# Side-chain replacements in a minibinder against a SaV-like phage protein

The target is the SaV-like protein of an uncultured Caudovirales phage.

Target sequence: MNREEIIRMATEAYKTCDHIPNLKIPKEFIEHFAALVAFAEREACAKMCDYLWEDDYSAYACAEAIRAKGQA

Starting binder sequence: PSRAVLKAIREFLREVLEKFRKGEVSSDEVPGVFILVIAYALSPKRRKRALKIVEEAFKRPPSPEEIEKVKDRVMEIMEEEVKAEEARH

All structures and binding outcomes here are predictions from computed models of the interface, not measurements.

## Binder helices 1 and 2 against the target's helices

In trial 1, Val5Asn/Ala39Tyr lowers predicted affinity relative to the starting design, which remains the running best. Originally, binder Val5 in helix 1 contacts target Glu41, and Ala39 in helix 2 rests against target Met9. The variant cannot be placed reliably on the target. A bulky tyrosine may crowd Met9, but its effect cannot be separated from that of the polar asparagine.

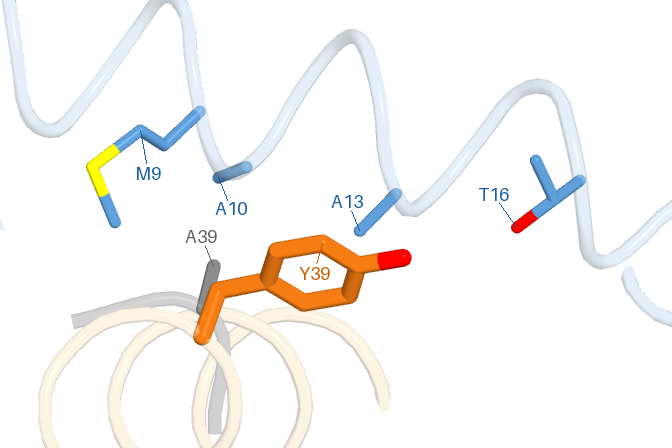
Ala39Tyr near target Met9, Ala10 and Ala13, with the old side chain gray, the new one orange and target residues blue. Only one of the repeated predictions is pictured each time, with dashes for its possible hydrogen bonds; some don't hold up in repeat predictions, and the text doesn't count them.

Following Tyr40His in trial 2, predicted binding is essentially unchanged, and tyrosine is retained. In helix 2, histidine preserves the contacts with target Met1, Phe33 and Val37 but loses the hydrogen bond to Glu41, which binder Val5 also stops touching. The Glu41 contacts therefore appear to contribute little.

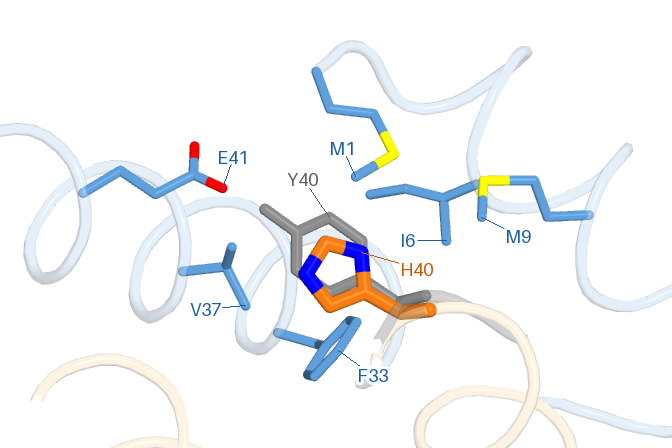
Tyr40His with target Met1, Phe33, Val37 and Glu41.

Trial 3, Ile9Val, gives no appreciable predicted change from the running best and is not adopted. Both side chains reach target Phe33 from helix 1, so isoleucine's extra carbon seems dispensable.

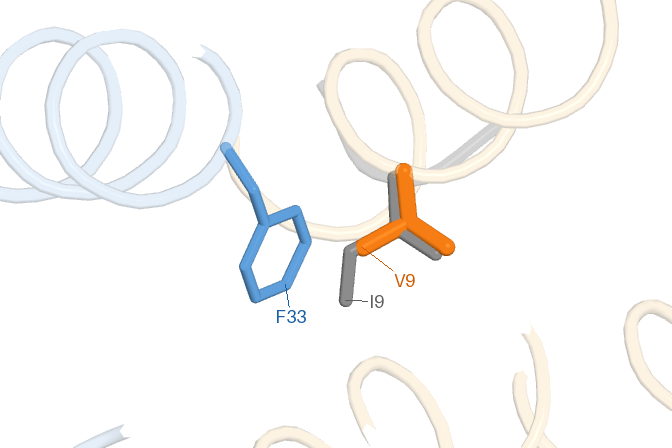
Ile9Val beside target Phe33.

In trial 4, Val5Tyr leaves predicted affinity about the same and is set aside. Tyrosine touches target Ala40 as well as Glu41, and binder Ile35 gains target Ala13. However, binder Ala4 loses target Ala40, and binder Tyr40 loses its hydrogen bond to Glu41. The larger residue apparently redistributes contacts without net benefit.

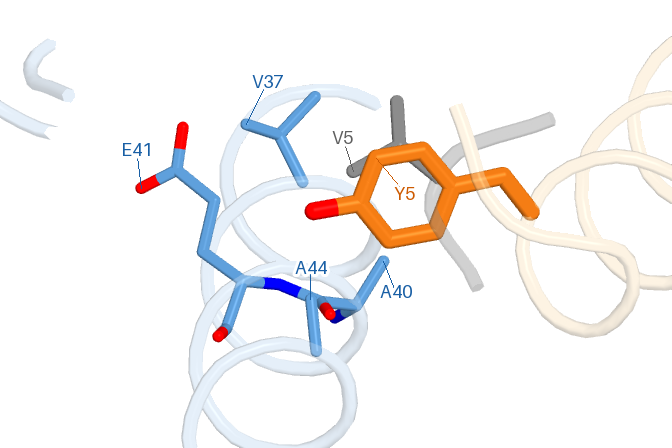
Val5Tyr with target Val37, Ala40, Glu41 and Ala44.

## The middle of binder helix 2

Following Gly32Lys in trial 5, the complex shows impaired predicted binding, and glycine stays. Binder Gly32 only grazes Leu23, Lys24 and Ile25 of a target loop, and the variant yields no dependable bound structure. A long, positive side chain may lack room here and could also repel Lys24.

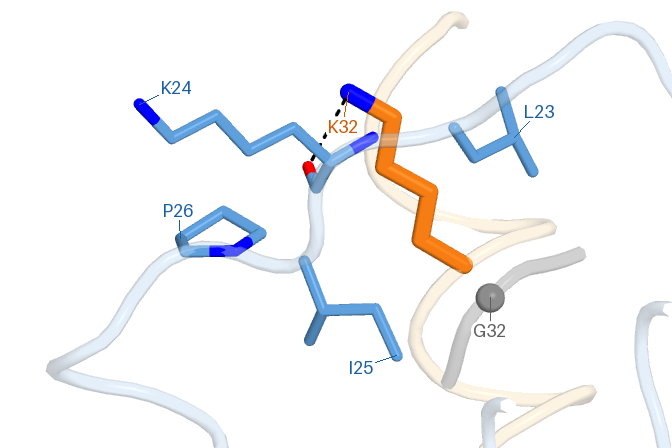
Gly32Lys beside target Leu23, Lys24, Ile25 and Pro26.

Trial 6, Gly32Thr, is a predicted regression from the running best and is discarded. Again, the binding arrangement is too uncertain to assign contacts. Because threonine is short and neutral, limited space against the loop explains both results better than charge alone.

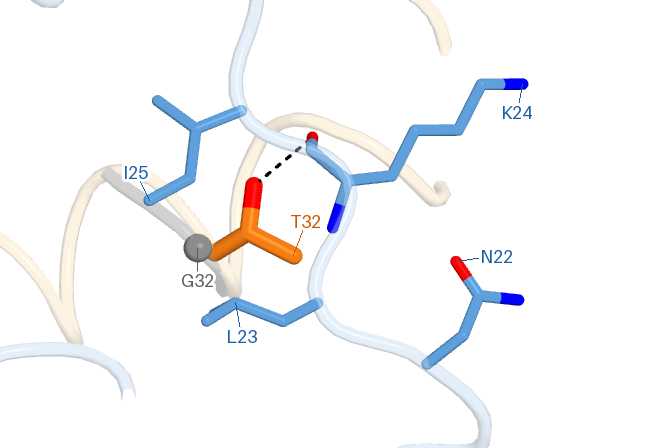
Gly32Thr beside target Asn22, Leu23, Lys24 and Ile25.

In trial 7, Val33Ile raises predicted affinity and becomes the running best. Valine contacts target Phe29, whereas isoleucine keeps that contact and also reaches Pro26. The added carbon probably buries more nonpolar surface where the target's loop meets its helix, while preserving valine's branched shape.

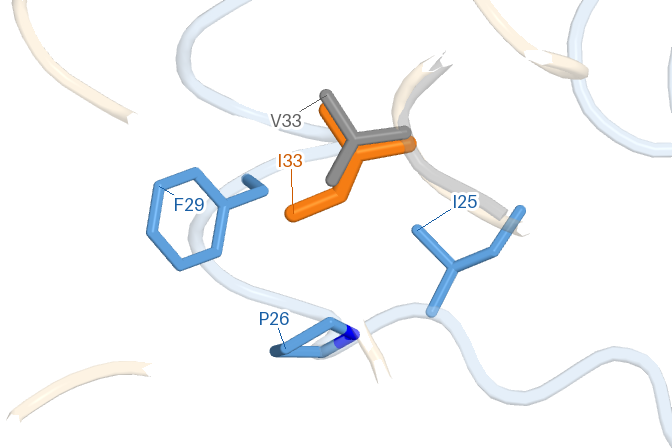
Val33Ile with target Ile25, Pro26 and Phe29.

Following Leu36Phe in trial 8, predicted binding is severely impaired, so leucine is kept. Binder Leu36 sits among target Ile6, Ile25, Ile30 and Phe33, and phenylalanine exchanges Ile25 for Ala10. Elsewhere, binder Glu29 loses target Pro26, while binder Glu55 gains target His19. A rigid ring may fit this hydrophobic pocket poorly, although these modest shifts do not explain the size of the loss.

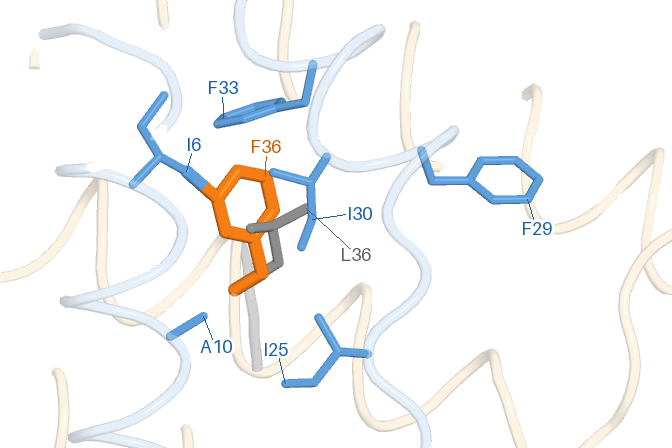
Leu36Phe among target Ile6, Ala10, Ile25, Ile30 and Phe33.

## The interface edges and the helix between them

Trial 9, Ala8Glu/Glu55Asp, is a large predicted improvement on the running best, and both replacements are carried forward with Val33Ile. In helix 1, Ala8 scarcely reaches target Leu36 and Ala40, whereas the longer glutamate lies against Leu36 and Phe39. Nearby, binder Ala4 and Val5 gain target Phe39, Ala4 leaves target Ala40, and binder Ile9 shifts from target Phe33 to Leu36. Binder Ile35 loses target Leu23.

In helix 3, Glu55 contacts target Cys17 and Ile20 and hydrogen-bonds to the Asp18 backbone. Aspartate instead contacts Cys17, Asp18 and His19 and bonds to the backbones of both Asp18 and His19. The shorter side chain may position its carboxylate better against this loop, despite the nearby negative charge of Asp18. Neither replacement is tested alone, so the gain belongs to the pair.

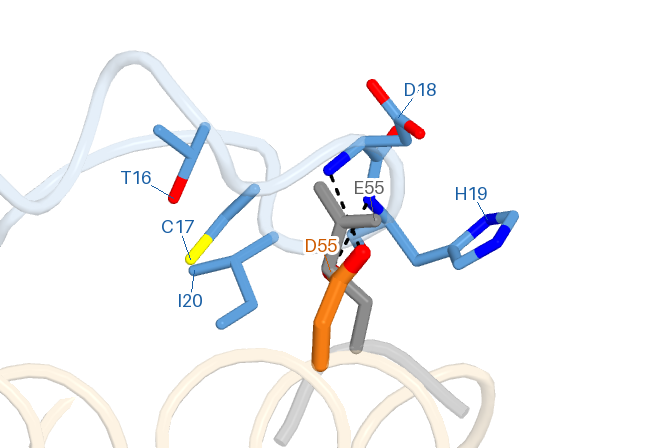
Glu55Asp with target Cys17, Asp18, His19 and Ile20.

In trial 10, Ile35Arg/Leu36Trp sharply lowers predicted affinity and is rejected. In the running best, binder Ile35 contacts target Ala10, Ala13, Tyr14 and Cys17, while binder Leu36 contacts Ile6, Ile25 and Phe33. No reliable complex emerges for the variant. Burying a charge and inserting a large ring could each disrupt this mostly nonpolar patch.

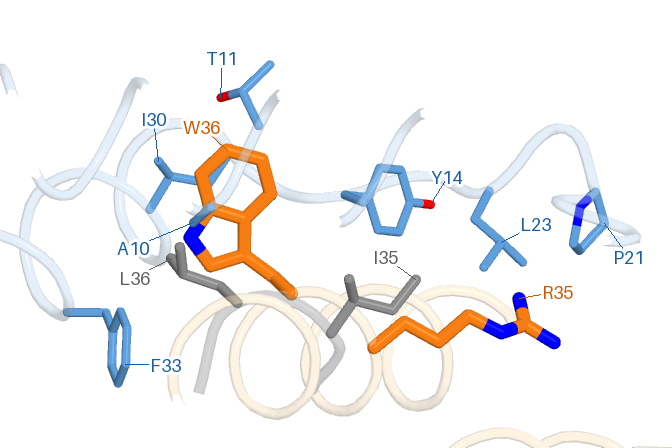
Ile35Arg/Leu36Trp with target Ala10, Tyr14, Leu23, Ile30 and Phe33.

Following Gly32Pro in trial 11, modelled binding is impaired, and glycine again remains. Proline makes fuller contact with target Leu23, Lys24 and Ile25. Binder Ile35 also gains target Ile20 and Leu23, and binder Tyr40 gains Met1, but binder Ile33 loses Pro26. Added contacts thus need not help. As with lysine and threonine, the side chain may disturb how the loop sits, and proline may additionally strain the helix.

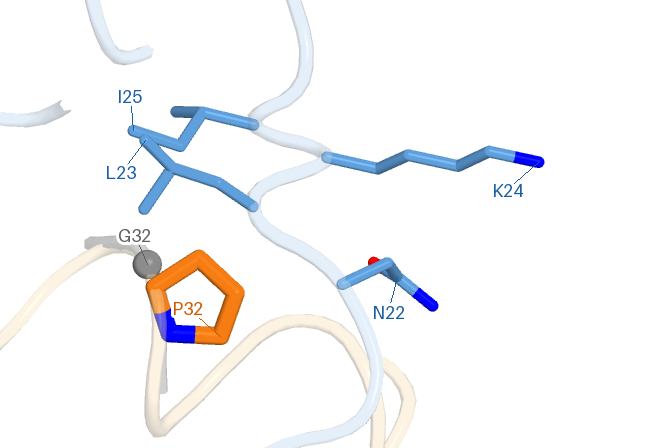
Gly32Pro beside target Asn22, Leu23, Lys24 and Ile25.

Trial 12, Pro31Lys/Asp55Ile, is a large predicted regression from the running best and is dropped. Binder Pro31 in helix 2 had rested on target Ile20, and Asp55 had bonded to the backbone of target Asp18 and His19. The variant's placement is uncertain. Isoleucine's side chain cannot form those bonds, and lysine replaces a compact ring with a flexible, charged chain, so either could be responsible.

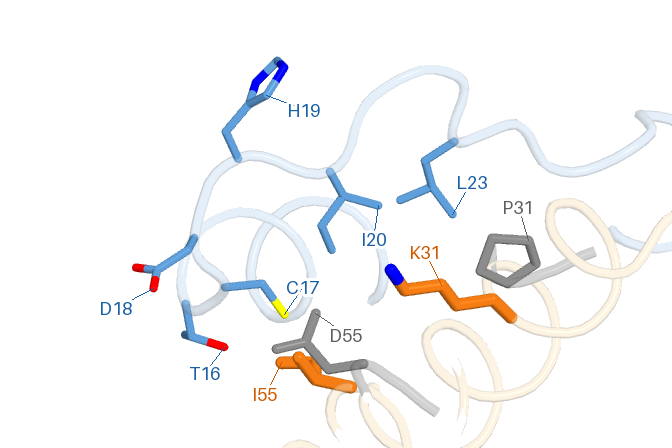
Pro31Lys/Asp55Ile with target Cys17, Asp18, His19 and Ile20.

## The target helix bearing Phe29 and Phe33

In trial 13, Glu15Gln leaves predicted affinity roughly unchanged and is not kept. Binder Glu15 in helix 1 touches target Phe29 and hydrogen-bonds to His32, but lies near the similarly charged Glu28. Glutamine merely brushes His32. Relief of repulsion may offset the lost contacts, or the position may simply matter little.

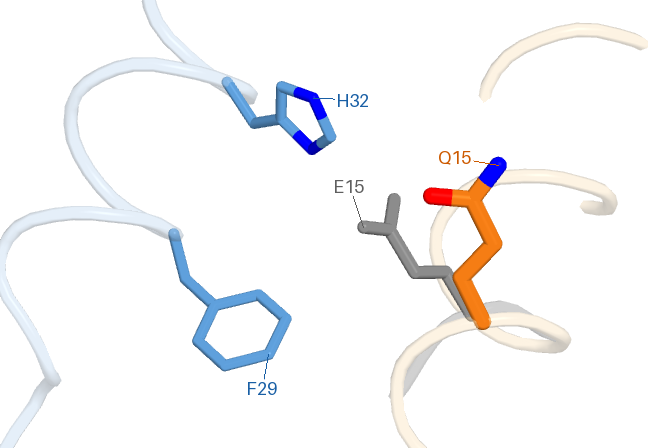
Glu15Gln with target Phe29 and His32.

Following Tyr40Leu in trial 14, the complex shows much weaker predicted binding, and tyrosine stays. Binder Tyr40 now contacts target Met9, Phe33, Val37 and Ala40. Leucine keeps Phe33 and Val37 and adds target Leu36 but loses Met9 and Ala40, while binder Glu15 loses its Phe29 contact and His32 hydrogen bond. Since histidine was tolerated in the starting design, a flat ring may matter more here than hydrophobicity alone.

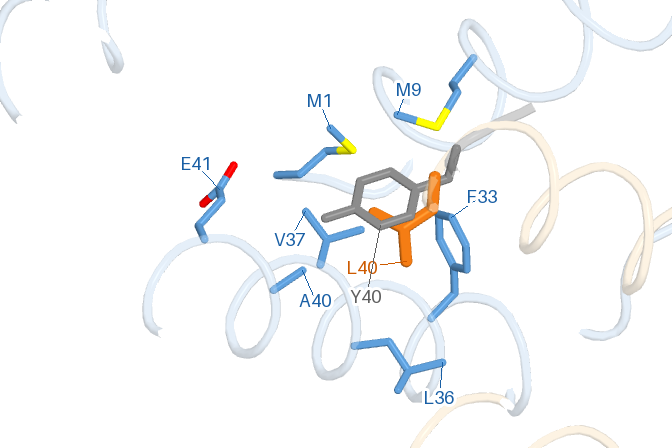
Tyr40Leu with target Met9, Phe33, Leu36, Val37 and Ala40.

Trial 15, Glu15Ile, is predicted to be about level with the running best, which stands. Isoleucine retains target Phe29 but has neither the His32 hydrogen bond nor the repulsion from Glu28, and binder Leu36 loses target Ile25. Together with the glutamine result, this suggests a tolerant position.

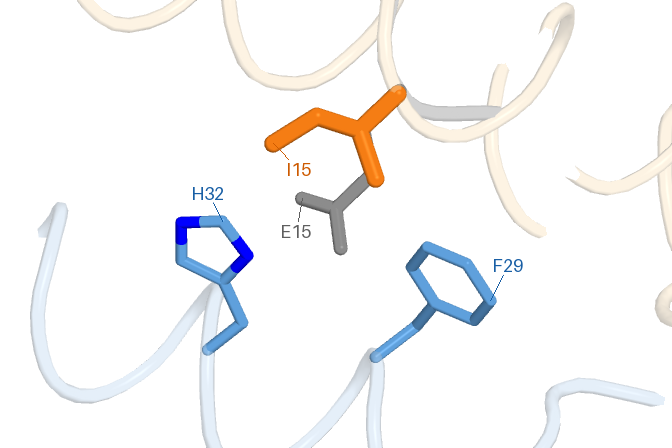
Glu15Ile with target Phe29 and His32.

In trial 16, Glu8Val/Pro31Met greatly lowers predicted affinity and is discarded. Binder Glu8 had contacted target Leu36 and Phe39, and Pro31 target Ile20, but the variant gives no trustworthy geometry. Valine is shorter and less favorable in helices than glutamate, and methionine lacks proline's rigidity. Both trials that replace Pro31 fare badly, though neither isolates it.

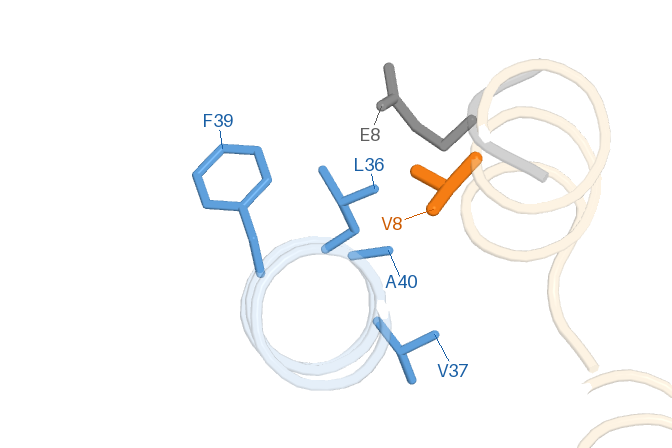
Glu8Val with target Leu36, Val37, Phe39 and Ala40.

Following Val16Ala in trial 17, predicted binding improves, and the variant becomes the running best. Both residues contact target Phe29 from helix 1, and the only contact change is that binder Leu36 loses target Ile6. The contacts do not explain the gain. Alanine's stronger preference for helices, or an easier fit against the ring, may contribute.

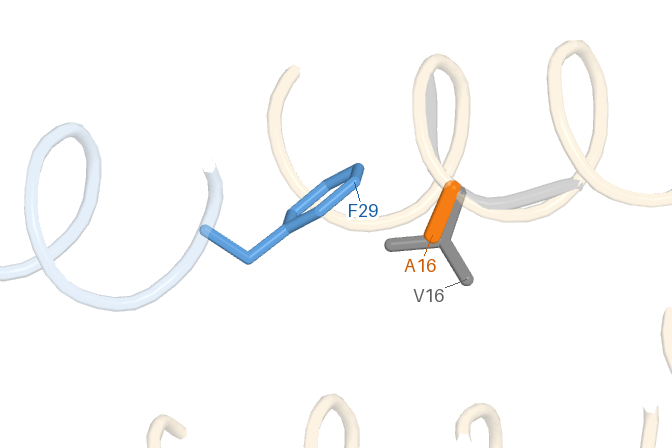
Val16Ala beside target Phe29.

## The whole interface

The best design overall carries Ala8Glu/Val16Ala/Val33Ile/Glu55Asp. It is predicted to bind far better than the starting design, and its interface is modelled with confidence.

Final binder sequence: PSRAVLKEIREFLREALEKFRKGEVSSDEVPGIFILVIAYALSPKRRKRALKIVDEAFKRPPSPEEIEKVKDRVMEIMEEEVKAEEARH

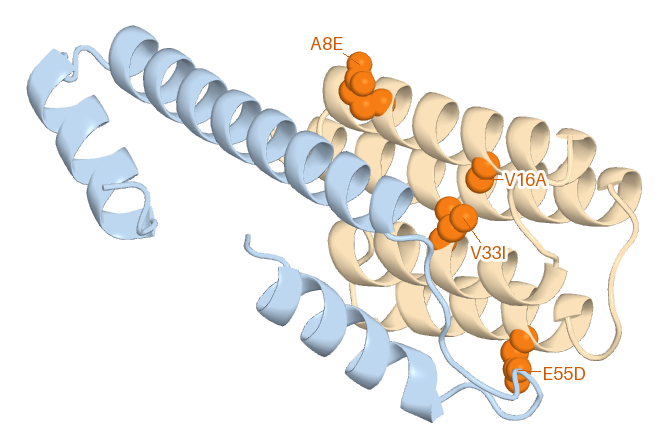
The final complex, with the target pale blue, the binder pale orange and side chains that differ from the start as orange spheres.

The predictions favor a closely fitted nonpolar center. Binder Ile35 lies against target Ala10 and Tyr14, leucine at 36 against Ile25 and Phe33, and an aromatic ring at 40 against Met9, Phe33 and Val37. Binder Phe12, never varied, spans target Phe29, His32, Phe33 and Leu36. Around target Phe29, isoleucine is preferred at binder position 33 and alanine at 16.

At the edges, the predictions favor binder Glu8 and Asp55 as a pair, the first reaching target Leu36 and Phe39 and the second bonding to the backbone of Asp18 and His19. They also favor keeping Gly32 and, less certainly, Pro31 beside the target loop. Binder positions 5, 9 and 15 tolerate the single replacements tried. The models argue against adding a side chain at 32, a large ring at 36 or leucine at 40 and, on the evidence of paired replacements only, against charge at 35 or bulk at 39.